Target, an oxysterol-binding protein from Mesangiospermae: MVDEGYVARTAVLTAPLSFDGESQEDYRAPNLLQRILGLFRNVRPGSDLTNFQLPPLFNIPKSQLQCFGEPLYCTREDMLSRCCRAESPLERLTSVVGWSISIMRPLIFGVAPYNPILGETHHVSKDNLNVLLEQVSHHPPVSALHATDDRGELEMIWCQHPVTRFYSTSVETEMHGKRQLKLLRLGETYEMNSPKLLIRFLPVPGVDWVGNVKITCQGTGLGAELCYRGPSLIGRNRRTIKGKIIDLSSSKTLYEVDGHWDSTVTVKDVSNGKQKVIYNAAEIMSGLNAPQVKDSKGVLWSESAMVWSEVSGGILSKDWDKAREAKKAVEEEQRKLKRERDSREETWAPKHFTVSYDKENGWDCSPNEKSVPSAPIHVPFDS

Starting minibinder: MSKEDKKEIKKLKKDYMKEYEKLSKELNKLLQKGPDGEEAMQKLIKKMYDQYMEVREKLKKVAKR

All structures and binding effects described here were computed, and none was measured.

## Trial 1: positions 28 and 49

The binder was mutated from N to H at position 28 and Y to Q at position 49. Predicted binding improved, and this design became the template, the best so far on which further mutations were built.

N28, in the first helix, had rested on target P45, whereas H28 only brushed target V43 and S168. In the second helix, Y49 had leaned on target V204, while Q49 lay loosely near target Y27, L33, L202 and P203. Binder Y20 gained packing on target L202, but binder Q32 lost its hold on target N42 and V43, and binder E38 its salt bridge to target R41. The new hydrophobic contact may have helped, though these changes offered no clear explanation.

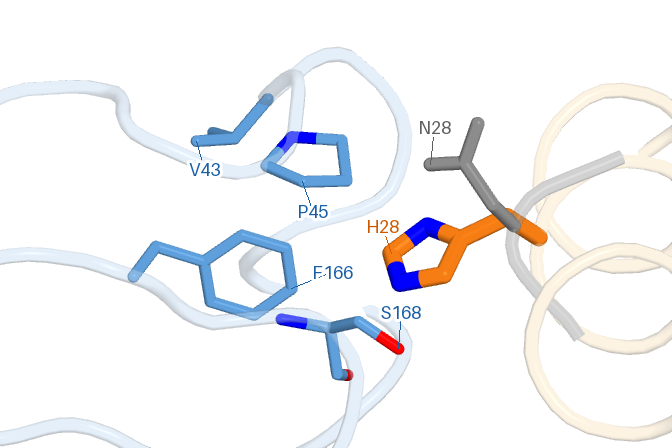
N to H at position 28 near target V43, P45, F166 and S168, with the old side chain gray, the new one orange and target residues blue. The close-ups each come from a single predicted structure, whose polar contacts are dashed; only those that persist from model to model count as bonds in the text.

## Trial 2: positions 27, 32 and 52

L to M at position 27, Q to E at position 32 and Y to I at position 52 scored far below the template, with no reliable bound structure.

Binder L27 and Q32 had been marginal contacts, but Y52 had spread its ring across target P203, V204 and L233. A shorter, branched isoleucine probably could not span that hydrophobic patch, making it the likeliest cause among the three.

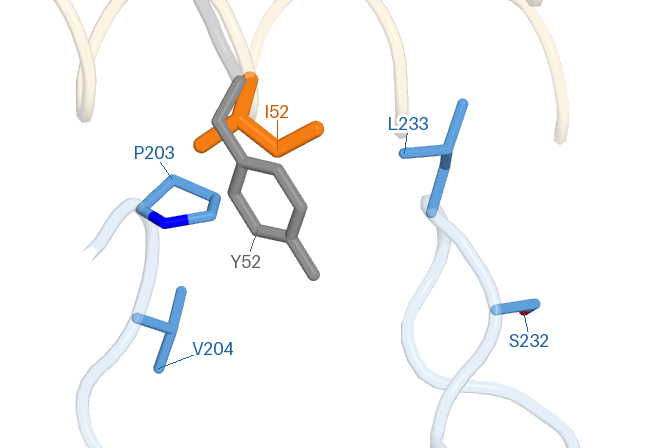
Y to I at position 52, with target P203, V204, S232 and L233.

## Trial 3: positions 56 and 59

With R to W at position 56 and L to F at position 59, predicted binding was greatly reduced, and the binder could not be placed with confidence.

Binder R56 had hydrogen-bonded to the backbone of target L233 and I234, while L59 lay against L233. Arginine's long, flexible chain suits reaching carbonyls in a loop, a job the rigid tryptophan would probably do poorly.

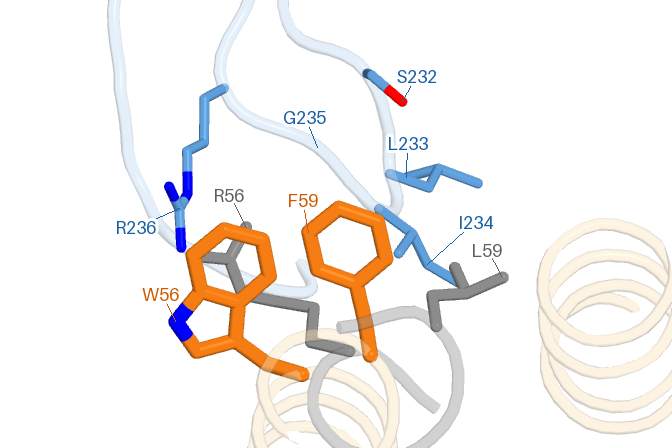
R to W at position 56 and L to F at position 59, beside the target loop from S232 to R236.

## Trial 4: positions 41 and 59

Changing M to F at position 41 and L to V at position 59 reduced predicted binding.

Binder F41 packed on target L37, where methionine had met Q34, and the shorter V59 touched target I234 instead of L233. Despite some gains, including the restored salt bridge to target R41, binder K13, Y20 and L31 lost their packing on target L233, T169 and L37, respectively. The mutations may have unsettled the first helix.

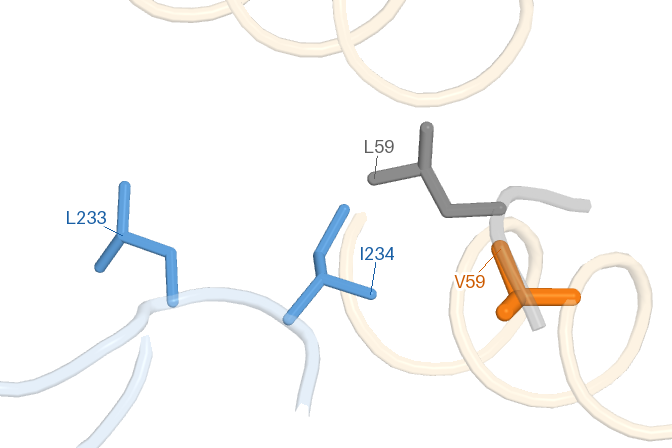
L to V at position 59, with target L233 and I234.

## Trial 5: positions 31, 34 and 56

This trial combined L to Y at position 31, G to E at position 34 and R to I at position 56. It scored far below the template and gave no trustworthy complex.

Binder L31 had fitted against target L37, where tyrosine might have been too bulky. Binder G34, barely reaching target R41, sat in the loop between the helices, which may have needed glycine's flexibility. Isoleucine also had no side-chain donor to replace R56's hydrogen bonds. Any of these could have mattered.

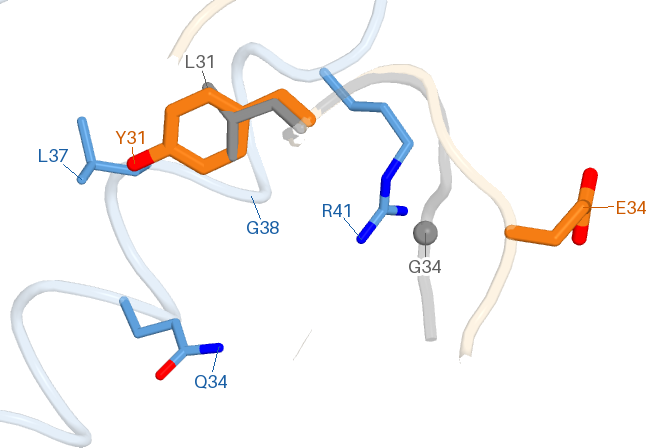
L to Y at position 31 and G to E at position 34, laid onto the earlier design's pose near target Q34, L37, G38 and R41.

## Trial 6: positions 24 and 32

Predicted binding was reduced by S to L at position 24 together with Q to Y at position 32.

Binder Y32 stayed peripheral, like the glutamine before it. L24 packed on target T169, which serine had only grazed, but binder Y20 lost its packing there and its hydrogen bonds to T169 and the target L202 backbone. Leucine seemed to have crowded out its neighbor one helical turn away.

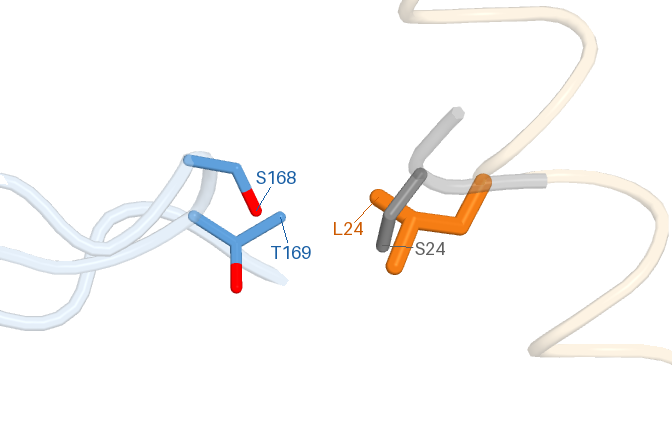
S to L at position 24, with target S168 and T169.

## Trial 7: positions 16, 31 and 45

The mutations were Y to F at position 16, L to V at position 31 and I to L at position 45. Predicted binding was sharply reduced, leaving the binder's placement uncertain.

Binder Y16, L31 and I45 had packed on target L233, L37 and L202, respectively. Each swap was conservative, but together they altered three hydrophobic contacts, suggesting that exact shape mattered as well as greasiness.

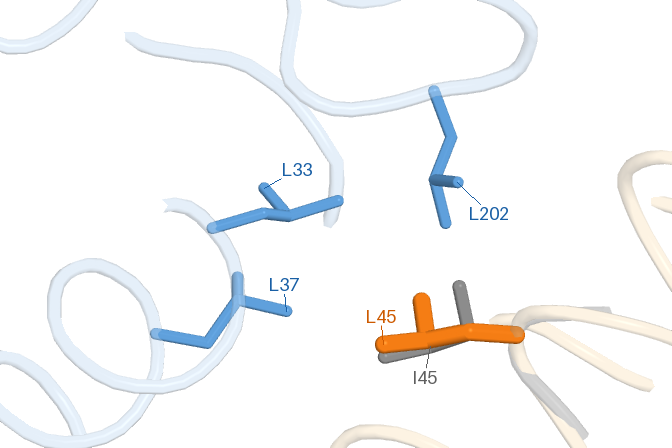
I to L at position 45, with target L33, L37 and L202.

## Trial 8: positions 41 and 63

M to Q at position 41 and A to L at position 63 improved predicted binding, and both entered the template.

Binder Q41 kept methionine's packing on target Q34 and added a hydrogen bond, pairing amide with amide. Near the binder's C-terminus, L63 reached target I234, where alanine had made no lasting contact. Binder Q42 gave up its hydrogen bond to Q34 and settled on target P30 and N31, while binder L31 gained packing on target R41. Both mutations suited their partners, so either could have contributed.

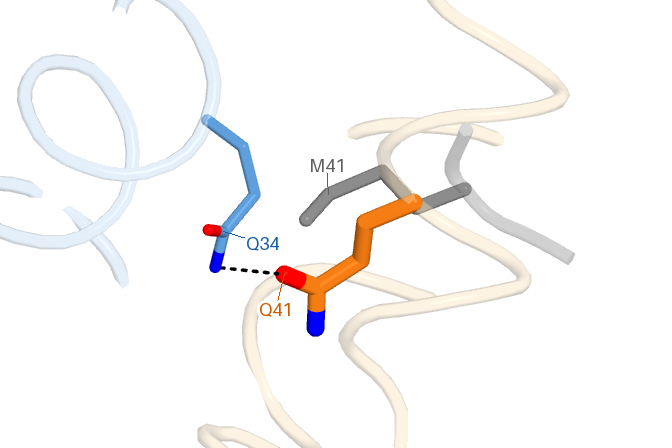
M to Q at position 41, with target Q34.

## Trial 9: positions 32 and 49

A variant with Q to W at position 32 and Q to Y at position 49 scored far below the template.

Binder W32 gained a contact with target R44 that glutamine had lacked, and Y49 returned to target V204. However, Q49 had by now been hydrogen-bonded to the backbone of target R28, and that bond disappeared. Binder Y20, Q41 and Q42 also lost packing on target L202, Q34 and P30, respectively. Together with trial 1, this suggested that glutamine suited position 49 better, though neither trial isolated it.

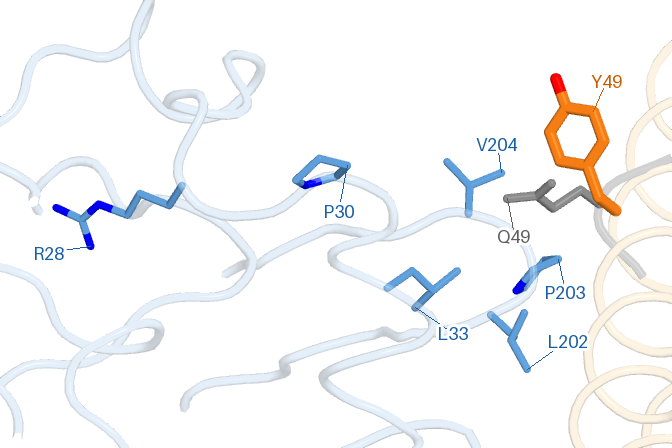
Q to Y at position 49, with target R28, P30, L33, L202, P203 and V204.

## Trial 10: positions 38 and 59

After E to D at position 38 and L to F at position 59, predicted binding was essentially unchanged, and the template stayed.

Binder D38 hydrogen-bonded to target Q34, which glutamate had only skimmed, and F59 extended leucine's contact with target L233 to I234. Binder I45 lost its packing on target L202, perhaps offsetting these gains. That phenylalanine was tolerated here pointed to W56 as the likelier problem in trial 3.

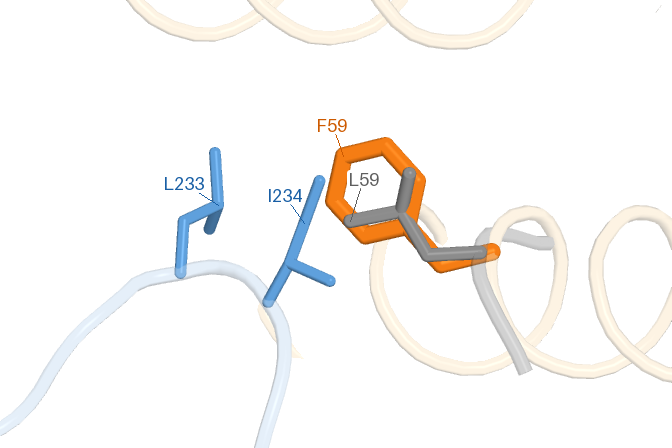
L to F at position 59, with target L233 and I234.

## Trial 11: positions 32, 38 and 55

Q to V at position 32, E to D at position 38 and V to L at position 55 greatly reduced predicted binding.

Binder V32 still hardly met target R41, D38 bonded to target Q34 through its own backbone, and L55 pressed on target L233, which valine had scarcely reached. Meanwhile, binder Y20 lost its packing on target T169 and both packing and a hydrogen bond at L202. Since D38 had been tolerated, crowding by L55 or valine's poor helix propensity at position 32 seemed more plausible causes.

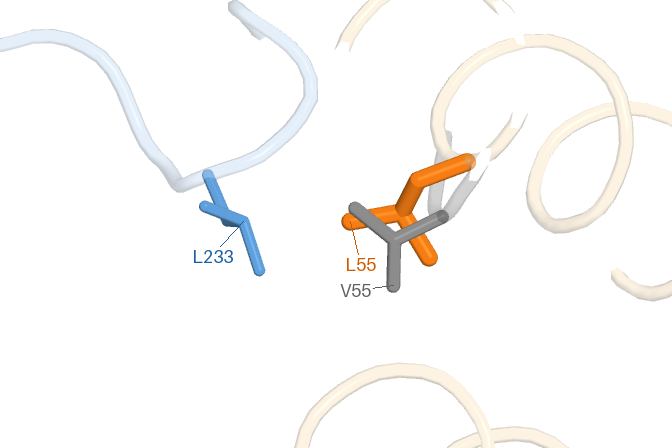
V to L at position 55, with target L233.

## Trial 12: positions 13 and 56

Mutating K to F at position 13 and R to S at position 56 put the design far below the template.

Binder F13 packed on target L233 as lysine had. S56 touched target I234 but lacked arginine's hydrogen bond to the L233 backbone. Binder Y52 picked up a bond there, yet the packing losses of trial 9 recurred. Serine was probably too short to stand in for arginine, although F13 could have shared the blame.

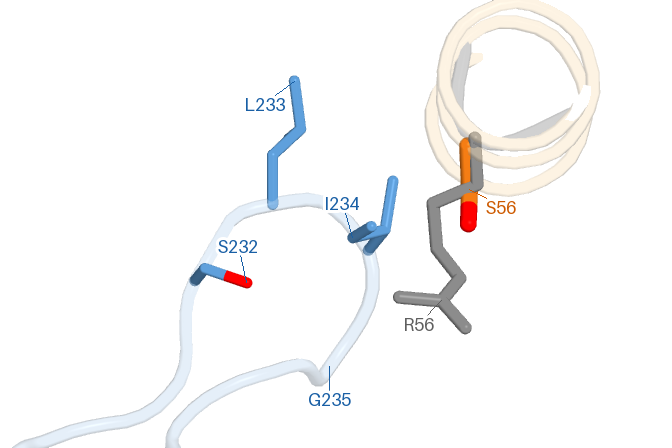
R to S at position 56, with target S232, L233, I234 and G235.

## Trial 13: positions 17, 20 and 38

M to H at position 17, Y to F at position 20 and E to R at position 38 scored above the template, and all three were carried forward.

Binder H17 lightly touched target L233, where methionine had made no consistent contact, and R38 was as marginal at target Q34 as glutamate had been. F20 gave up tyrosine's two hydrogen bonds but kept the ring against target T169, L202 and P203. The hydroxyl thus appeared dispensable, implying that earlier losses at Y20 had mattered mainly for packing. The contacts did not explain the improvement itself.

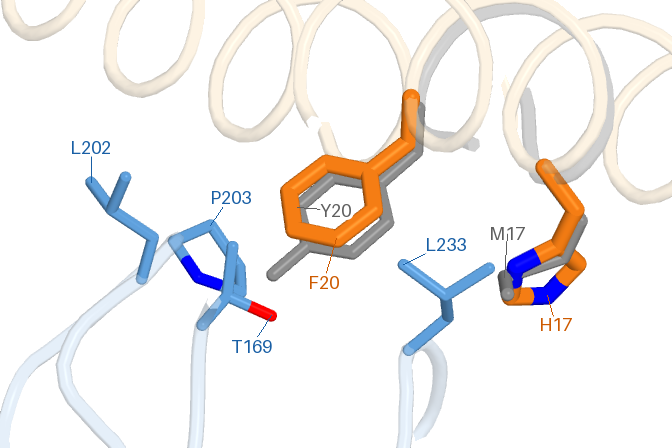
Y to F at position 20 and M to H at position 17, with target T169, L202, P203 and L233.

## Trial 14: positions 23 and 29

Predicted binding remained about the same with L to D at position 23 and K to R at position 29, so neither was kept.

Neither position engaged the target consistently before or after, which probably explained the tolerance. Binder H17 and H28 gained packing on target L233 and R44, respectively, without evident benefit.

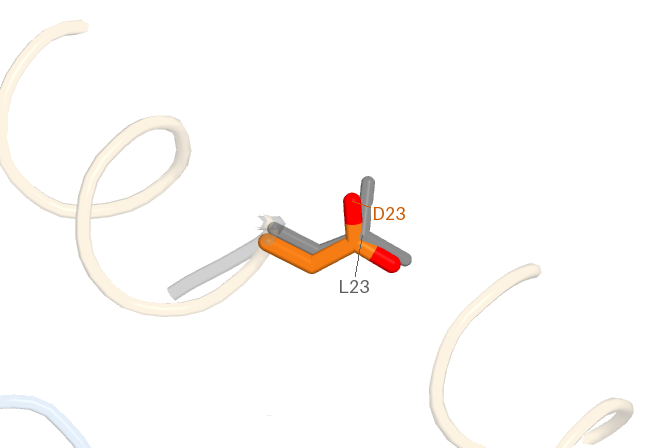
L to D at position 23, with no target residue close enough to be drawn.

## The resulting design

The best design came from trial 13. It scored far above the start and had a confidently predicted interface.

Its sequence: MSKEDKKEIKKLKKDYHKEFEKLSKELHKLLQKGPDGREAQQKLIKKMQDQYMEVREKLKKVLKR

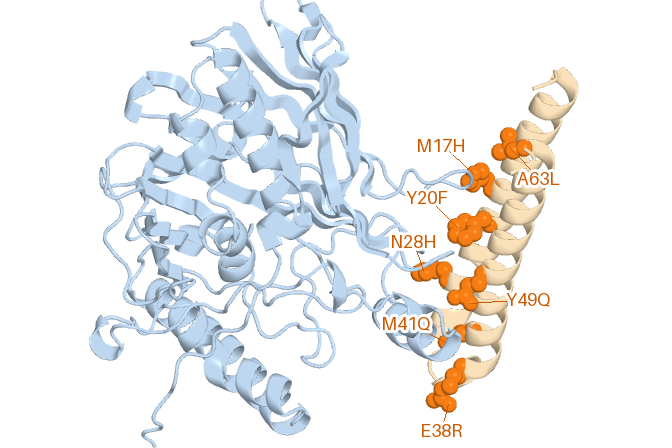
The whole final complex, with the target pale blue, the binder pale orange and side chains that differ from the start as orange spheres.

The predictions favored hydrophobic coverage of two target loops. Binder F20, I45, M48 and Y52 covered the stretch from L202 to V204, with aromatic rings preferred at positions 20 and 52. Binder K13, Y16, Y52, L59 and L63 surrounded L233 and I234, and position 59 accepted leucine or phenylalanine. On the target helix, binder L31 met L37, and I45 extended across P30, L33, Q34 and L37.

Polar side chains were favored at three sites: binder Q41 at target Q34, Q49 at the target R28 backbone and R56 at the target L233 backbone.

The predictions argued against replacing R56, shrinking Y52, reshaping L31 or enlarging positions 24 and 55. Every variant at position 32 also scored below its template, although that position's slight contacts did not show why. Because mutations always came in groups, these preferences remained inferences, but the recurring warning was against gaining a local contact at the cost of the packing at binder position 20.